# Reading a nanobody interface on CutA, one substitution at a time

On one loop of the bacterial protein CutA sits a glutamate, a negative charge with a tyrosine on one side and a threonine on the other. A binder that settles here has to deal with that charge, with the exposed backbone around it, and with a nearby patch of tyrosine and tryptophan on the strands.

The target is the divalent-cation tolerance protein CutA, possibly a single domain of it. The binder is a nanobody, a single antibody domain that makes contact mainly through three loops, CDR1 to CDR3. No protein described here was made or tested; the structures and the binding effects are all computed.

Target sequence: MDYIQVMTTVPKREDAERISKELLKKRLAACIQFFEVRSLYWWEGKVEESSEYLLLIKTKSKVYGELEKEILSLHPYETPEIIAVPIRGGFSGYLSWIDGEVK

Starting binder sequence: QVQLQESGGGTVQPGGSLKLSCSAAPEGLSSFHITGWFRQAPGQEREFVAGILKRNGYTYYADSVKGRFTISRDNAMNAVYLQMNSVKAEDTAVYYCAAGRPGFGQHVFKNFDYWGQGTQVTVSS

This is the structural model for those sequences.
Amino acid sequence: MDYIQVMTTVPKREDAERISKELLKKRLAACIQFFEVRSLYWWEGKVEESSEYLLLIKTKSKVYGELEKEILSLHPYETPEIIAVPIRGGFSGYLSWIDGEVK
Amino acid sequence: QVQLQESGGGTVQPGGSLKLSCSAAPEGLSSFHITGWFRQAPGQEREFVAGILKRNGYTYYADSVKGRFTISRDNAMNAVYLQMNSVKAEDTAVYYCAAGRPGFGQHVFKNFDYWGQGTQVTVSS
């Protein structure tokens, strides 16, 4: 079983709440945490800076395709950041719980 | 070259409603990743009002119009509309349709490269 943390950023707290609730409702994630971040990035030859909310989405690899499609359908950006990192280790009780809650 | 055209401007009483339309020729609005409305009152800077994404139809609103204005589009992307309800005196402005290719993140509001000529909306009792 491959567990992943998927990450995406949104501009407002209400975007993070809306996306989180829908992903949990559809059993595409077991747990979602989010917090405010400062983003620095290249845009038209300059480093721009903004405030965003980063979502940390605990799930399993087998649902990634459906999860990505759902995030895209709800996302306020045209080209959103959506990336996944593998969870190489974790407390087995927590990982088993992820498997049980995600479809 | 793509040309944006607004219509539907006019005079409306406070609390009333008005619907603005934007179209593009020759190919319609489907060539743009975002279409939106800006407004400019005399002596003021142009301000964002509302926008709609091509990809998923997600809508943006300025705080000053949220709950009162609705942006929408037809299925073929031939037109984008701004339904203005419960209008106030401060809504008096020239309204501009704008379109562009939004970039990463919040730059969705900064890359409007195409602009219409504007349509006047006047809210008076």

Residues are numbered sequentially along each chain, not by an antibody scheme. The glutamate is Glu78. In the starting model the binder's His33 (CDR1), Arg55 (CDR2) and Pro102 (CDR3) all lie against it. Arg55 and Asn56 also hydrogen-bond to the backbone of the target's 72–78 stretch, while Phe104 and His107 in CDR3 cover the target's Tyr41, with His107 reaching Trp43.

Each variant below is compared with the reference, meaning the best design so far, which at first is the starting design. Each heading is a chance to guess before reading on.

## H33A with P102G

Should H33A and P102G be adopted together, the target is predicted to be held more tightly. In the reference, His33 and Pro102 both pack on the target's Glu78. Ala33 still does, Gly102 has no lasting contact, and the binder's Val108 moves onto Glu78 instead. Perhaps the smaller side chains make room for that shift, though the pair can't be separated. Both substitutions carry forward.

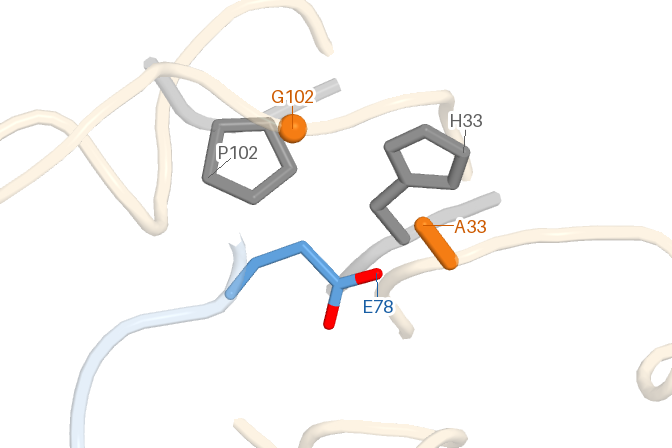
Close-up of H33A and P102G beside the target's Glu78, with old side chains in gray, new ones in orange and the target in blue. Dashes in these pictures mark polar contacts in a single prediction; the text follows the consensus of the predictions, so the two can differ.

## L53D with F104V

L53D and F104V in the binder: predicted to weaken binding to the target severely. Leu53, in CDR2, only grazes the loop from His75 to Glu78, while Phe104 packs on the target's Tyr41 and Trp43. The variant's placement is too uncertain to read new contacts. A plausible reason is that Asp53 brings a negative charge close to Glu78. The reference stands.

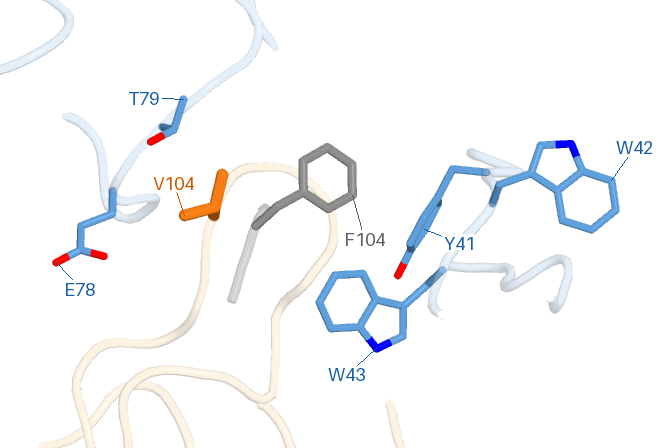
Close-up of F104V, with the target's Tyr41, Trp43 and Glu78 among the residues drawn.

## R55N with Q106K

In terms of predicted binding, R55N with Q106K is a step backward from the reference. Arg55 forms a salt bridge with Glu78 and hydrogen-bonds to the backbone of Leu72, Tyr77 and Glu78; Asn55 is left with a faint touch on Glu78. Lys106 does find contacts, on Pro11, Ser50, Tyr77 and the backbone of Ser51. The likely cost is at position 55, where asparagine is shorter and uncharged. The reference is unchanged.

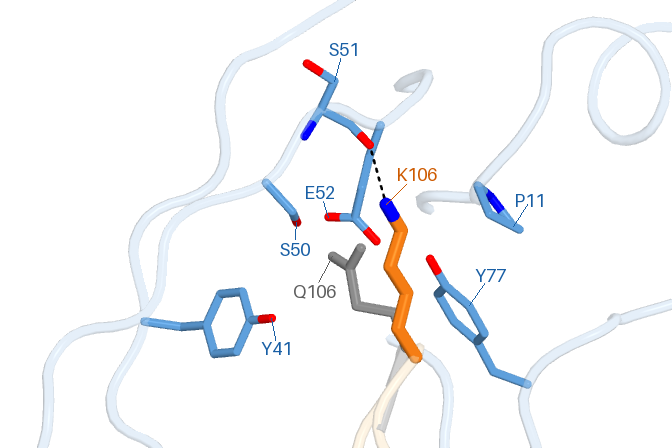
Close-up of Q106K, with the target's Pro11, Ser50, Ser51 and Tyr77 among the residues drawn.

## Y60L with G105M

Predicted change in binding for Y60L with G105M: none to speak of. Tyr60, at the edge of CDR2, packs on the target's Pro76, and Leu60 loses that contact. In CDR3, Met105 gains packing on Tyr41, Glu52 and Tyr77, where Gly105 had made only slight contact with Tyr77 and Thr79. The loss and the gain may offset each other. Neither substitution is kept.

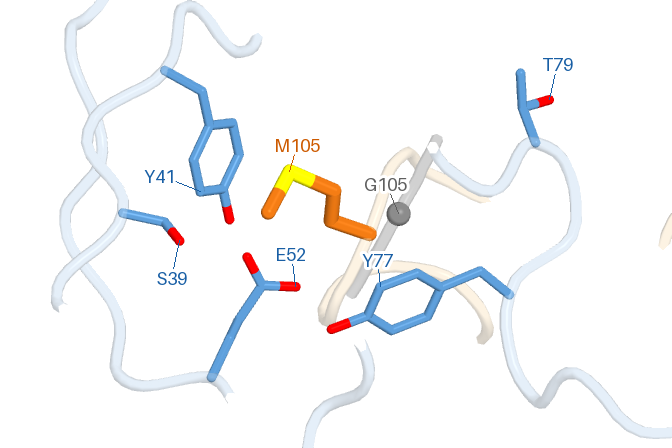
Close-up of G105M, with the target's Tyr41, Glu52 and Tyr77 among the residues drawn.

## Y58G with Q106I

If the binder takes on Y58G and Q106I, its engagement with the target will likely be badly impaired. Tyr58, in CDR2, packs on Pro76 and hydrogen-bonds to the target's Asp15. Gln106 hydrogen-bonds to Ser50 and packs on Tyr77. No trustworthy arrangement emerges for the variant. Glycine has no side chain to replace the tyrosine ring, which may be part of the problem, but the two changes came together. The reference stays.

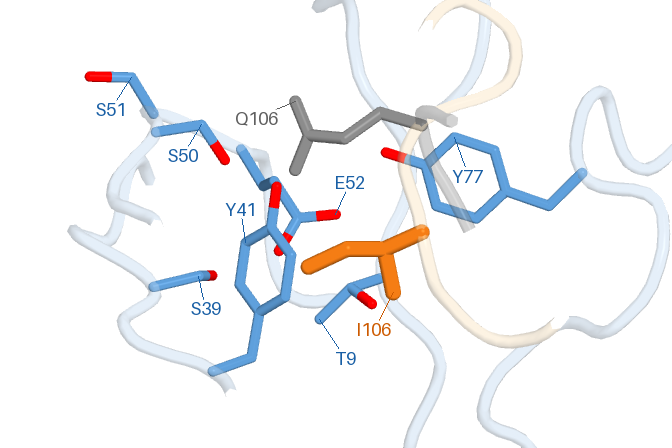
Close-up of Q106I, with the target's Ser50, Ser51 and Tyr77 among the residues drawn.

## F104L with G105S

Per the computation, F104L with G105S appears to compromise binding. Phe104 spans the target's Tyr41 and Trp43, whereas Leu104 keeps only Trp43. Ser105 picks up Pro80 and Gln106 picks up Tyr41, but Val108 lets go of Glu78. One inference is that leucine, having no aromatic ring, is a poorer partner for Tyr41. The reference remains as it was.

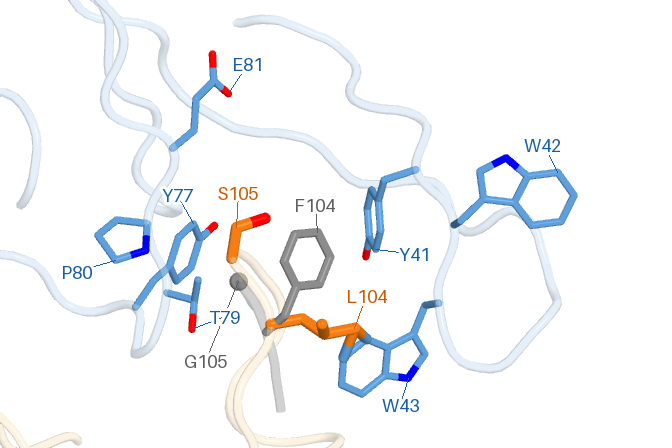
Close-up of F104L and G105S, with the target's Tyr41, Trp43 and Pro80 among the residues drawn.

## N56V

Should N56V be adopted, the target is predicted to be held much more weakly. Asn56, in CDR2, hydrogen-bonds through its side chain to the backbone of Leu72 and His75, and packs on Ser73. Valine is similar in size but has no polar group, so it can't make those hydrogen bonds. The model no longer places the variant with any confidence. The reference is kept.

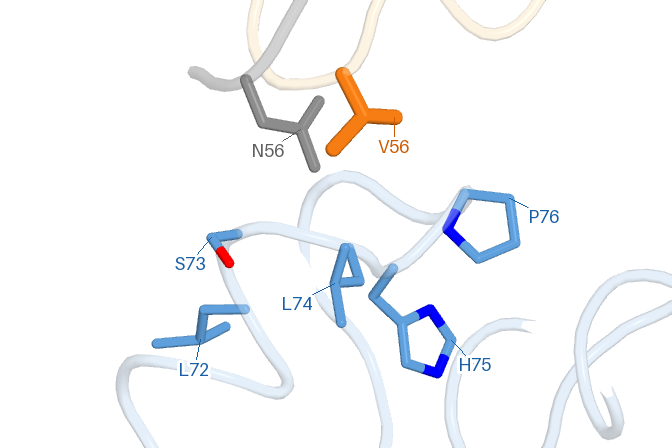
Close-up of N56V, with the target's Leu72, Ser73 and His75 among the residues drawn.

## N56D

N56D in the binder: predicted to weaken binding to the target, again by a large margin. The reference contacts at stake are the same ones, to the backbone of Leu72 and His75 and to Ser73. Aspartate almost matches asparagine in shape, but it swaps a neutral amide for a negative charge, which probably suits this stretch of backbone poorly. The pose is again unreliable, and the reference holds.

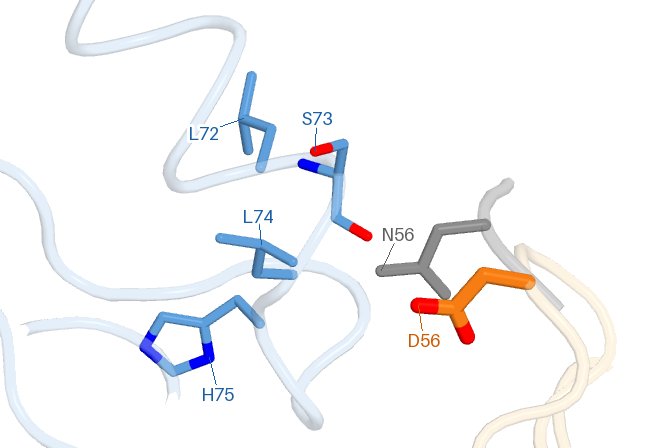
Close-up of N56D, with the target's Leu72, Ser73, Leu74 and His75.

## Y58P with G103S

In terms of predicted binding, Y58P with G103S is a long step backward from the reference. Tyr58 gives up its packing on Pro76 and its hydrogen bond to Asp15; Gly103, in CDR3, had only light contact with Trp43 and Glu78. The new interface can't be modelled reliably. Proline lacks the aromatic ring and also stiffens the loop, a likely handicap, though G103S may contribute. Nothing is carried forward.

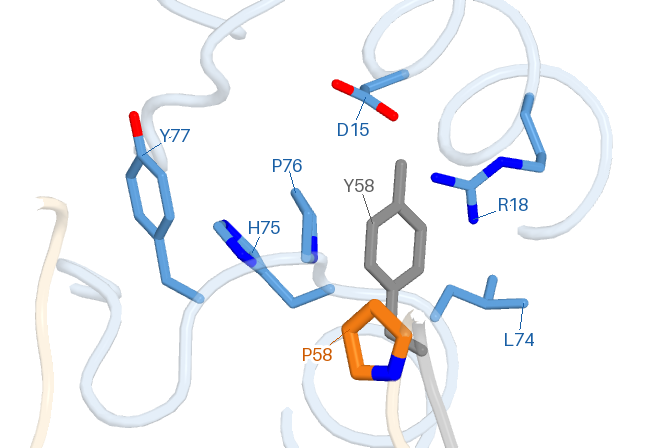
Close-up of Y58P, laid onto the earlier design's pose, with the target's Asp15 and Pro76 among the residues drawn.

## V108T

Predicted change in binding for V108T: an increase. Val108, in CDR3, packs on Glu78. Thr108 keeps that contact, adds packing on Tyr77, and hydrogen-bonds through its side chain to the backbone of Glu78. The two residues are close in size, so the added hydroxyl is the probable source of the gain. His107 also shifts from packing on Glu48 to hydrogen-bonding with it. V108T joins the reference.

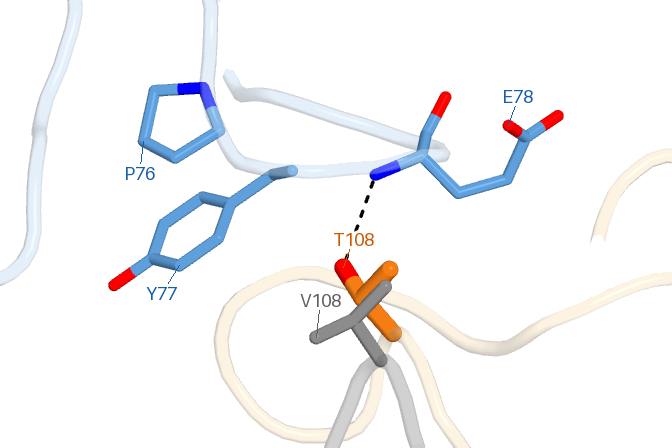
Close-up of V108T, with the target's Pro76, Tyr77 and Glu78.

## R55H with Q106L

If the binder takes on R55H and Q106L, its engagement with the target will likely be impaired. His55 still hydrogen-bonds to Glu78, but Arg55's hydrogen bonds to the loop backbone and its packing on Leu72 are gone. Leu106 packs on Tyr41, Glu52 and Tyr77 while losing Gln106's hydrogen bond to Tyr41. Histidine is shorter than arginine, which may explain the lost reach. The reference is unchanged.

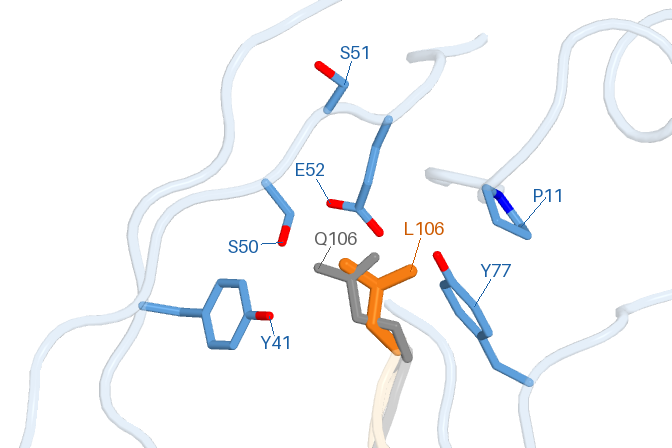
Close-up of Q106L, with the target's Tyr41, Glu52 and Tyr77 among the residues drawn.

## K54T with Q106R

Per the computation, K54T with Q106R appears to boost binding. Residue 54, in CDR2, has no steady target contact before or after. Arg106 hydrogen-bonds to Ser50 and to the backbone of Pro11 and Ser51, and packs on Pro11, Ser50 and Tyr77. Elsewhere, Arg55 loses its salt bridge with Glu78. Arginine's length and polarity plausibly help at 106, but no variant tests either change alone. Both become part of the reference.

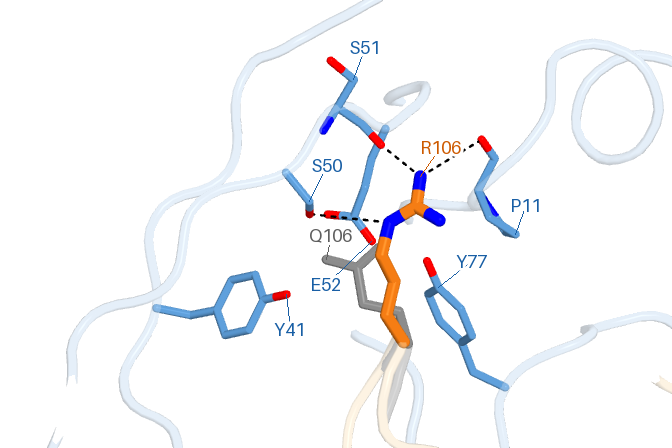
Close-up of Q106R, with the target's Pro11, Ser50, Ser51 and Tyr77 among the residues drawn.

## R55K with G103L

Should R55K and G103L be adopted, the target is predicted to be held much more weakly. Lys55 keeps the hydrogen bonds to the backbone of Tyr77 and Glu78 but loses Leu72. Leu103 packs on Trp43, at the price of the backbone-to-backbone hydrogen bond between Gly103 and Thr79. Arg106 also loses Pro11. Leucine's bulk may disturb the close approach that glycine allows. The reference stands.

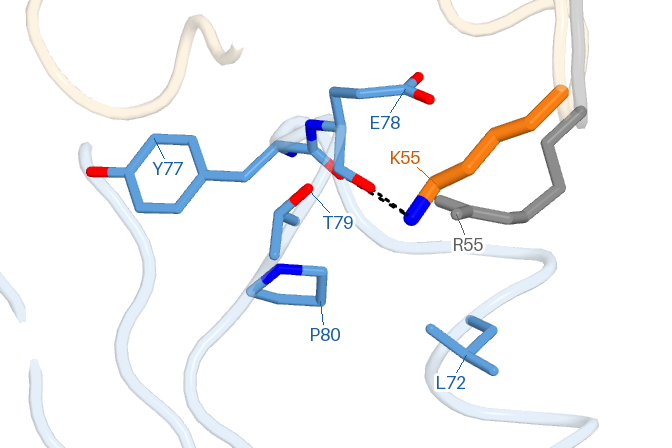
Close-up of R55K, with the target's Leu72, Tyr77 and Glu78 among the residues drawn.

## T108I

T108I in the binder: predicted to weaken binding to the target greatly. Ile108 still packs on Glu78 but loses Tyr77 and the hydrogen bond to Glu78's backbone. The missing hydroxyl fits the direction of the result. It may not explain its size, since valine, also without a hydroxyl, trailed threonine by less; isoleucine's extra bulk could add to the harm. Thr108 stays.

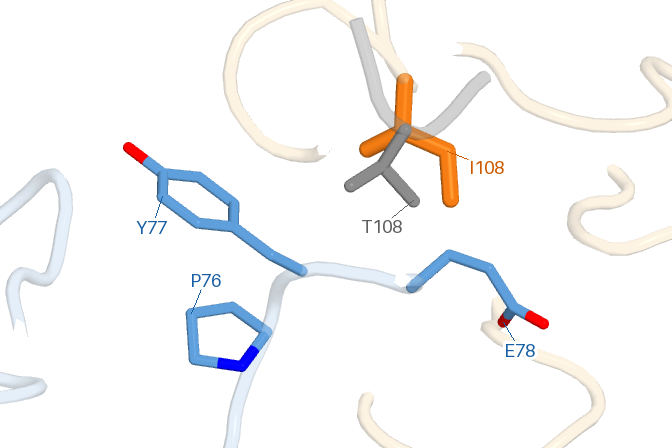
Close-up of T108I, with the target's Pro76, Tyr77 and Glu78.

## N56G

In terms of predicted binding, N56G is a step backward from the reference. Asn56 now hydrogen-bonds to the backbone of Leu72, Ser73 and His75. Gly56 has no side chain to do so and retains only a weak contact with Ser73, which is probably reason enough. Asn56 stays.

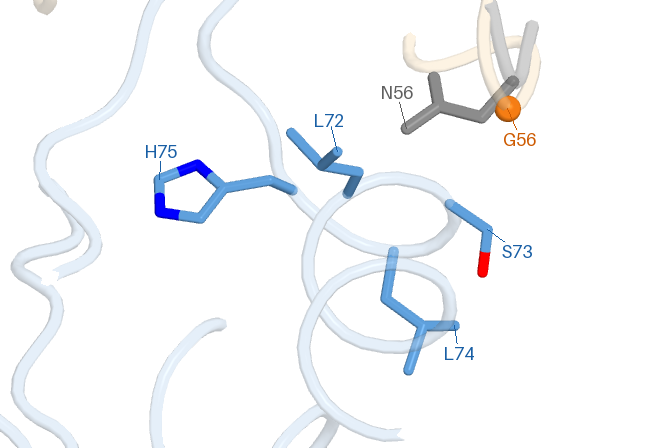
Close-up of N56G, with the target's Leu72, Ser73, Leu74 and His75.

## K110I

Predicted change in binding for K110I: a large decrease. Lys110, late in CDR3, packs on the target's Trp43, and so does Ile110. Phe104 and His107 even gain contacts, on Trp43 and Tyr41. The contacts therefore don't explain the drop; the lost positive charge is a possible cause, no more. Lys110 is retained.

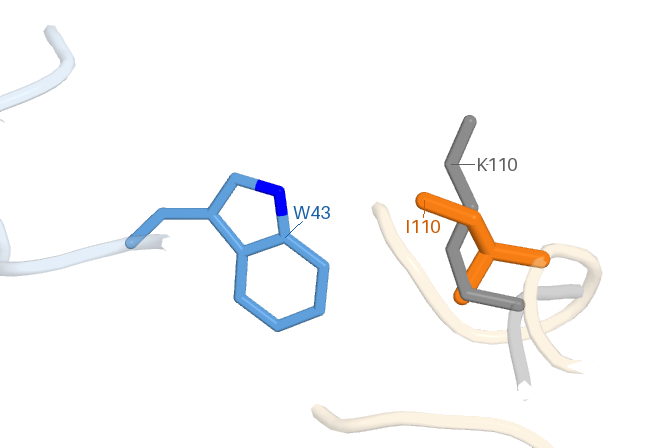
Close-up of K110I against the target's Trp43.

## Y58F

If the binder takes on Y58F, its engagement with the target will likely be preserved. Both Tyr58 and Phe58 pack on Pro76. The reference no longer shows the hydrogen bond to Asp15, so removing the hydroxyl probably costs little while the ring remains. With no gain to claim, the reference keeps Tyr58.

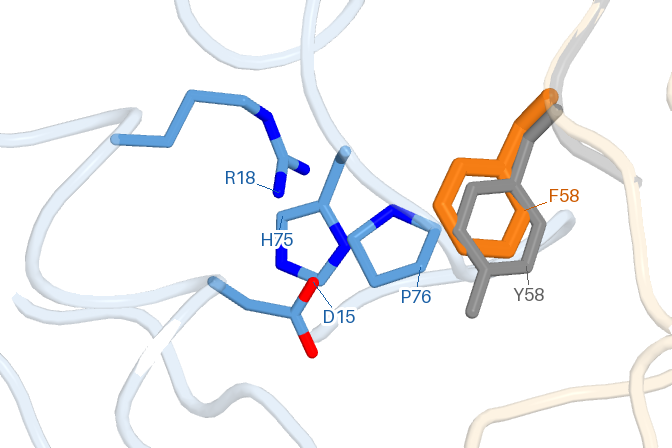
Close-up of Y58F, with the target's Asp15 and Pro76 among the residues drawn.

## G103E with H107T

Per the computation, G103E with H107T appears to compromise binding heavily. Glu103 packs on Trp43 but loses Gly103's backbone hydrogen bond to Thr79. His107 had packed on Trp43 and hydrogen-bonded to Glu48; Thr107 does neither, perhaps because it is smaller. Arg106 also loses Pro11. The shares of blame can't be divided, and the reference is unchanged.

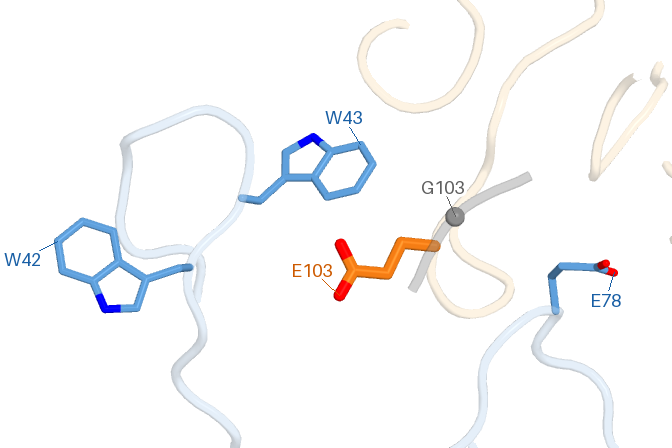
Close-up of G103E, with the target's Trp42, Trp43 and Glu78.

## F104Y with N111K

Should F104Y and N111K be adopted, the target is predicted to be held equally tightly. Tyr104 stays on Tyr41 and adds Thr79. Lys111, at the end of CDR3, packs on Trp43 and forms a salt bridge with the target's Glu44. Meanwhile Lys110 leaves Trp43 and His107 trades Glu48 for Tyr41, so losses may cancel gains. Neither substitution is adopted.

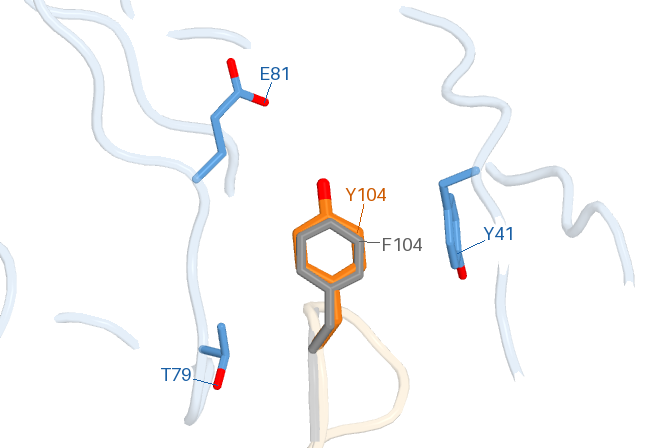
Close-up of F104Y, with the target's Tyr41, Thr79 and Glu81.

## The design that stands

The overall best is the starting design with H33A, K54T, P102G, Q106R and V108T. It is predicted to bind far better than the start, and its modelled interface carries moderate confidence.

Final binder sequence: QVQLQESGGGTVQPGGSLKLSCSAAPEGLSSFAITGWFRQAPGQEREFVAGILTRNGYTYYADSVKGRFTISRDNAMNAVYLQMNSVKAEDTAVYYCAAGRGGFGRHTFKNFDYWGQGTQVTVSS

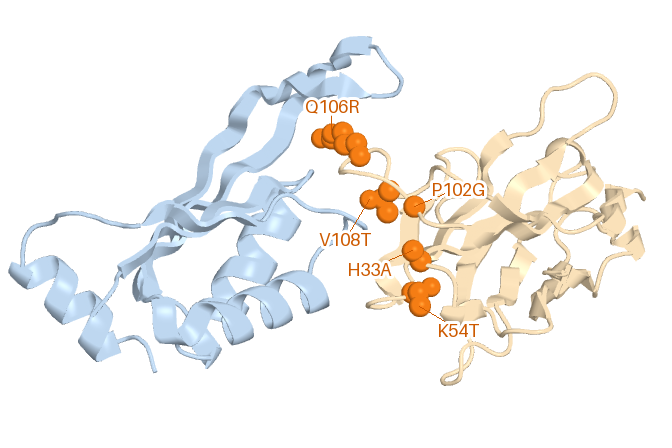
The whole final complex, with the target in pale blue, the binder in pale orange and the changed side chains as orange spheres.

## What this target wants from a binder

The clearest lesson concerns the target's 72–79 loop, which offers its backbone for hydrogen bonding. The predictions favor asparagine at 56: valine, aspartate and glycine each lose there on their own. They also favor threonine at 108, a small side chain with a hydroxyl, over valine and, by a wider margin, isoleucine.

Arginine at 55 looks valuable for reaching both Leu72 and the loop backbone. Asparagine, histidine and lysine all came in losing variants, though always with a second change. Glycine at 103 carries similar doubt: serine, leucine and glutamate each appeared in a losing pair.

Near Pro76, an aromatic ring at 58 is favored. Phenylalanine alone matches tyrosine, while glycine and proline fell far behind in pairs. Around Tyr41 and Trp43, an aromatic at 104 seems wise, histidine at 107 may help, and lysine at 110 is better kept than replaced by isoleucine, for reasons the contacts leave open.

By Pro11, Ser50 and Ser51, arginine at 106 is the best-supported choice, although it arrived with K54T. The predictions advise against greasy or negatively charged replacements where the binder meets exposed backbone, and against giving up the ring at 58.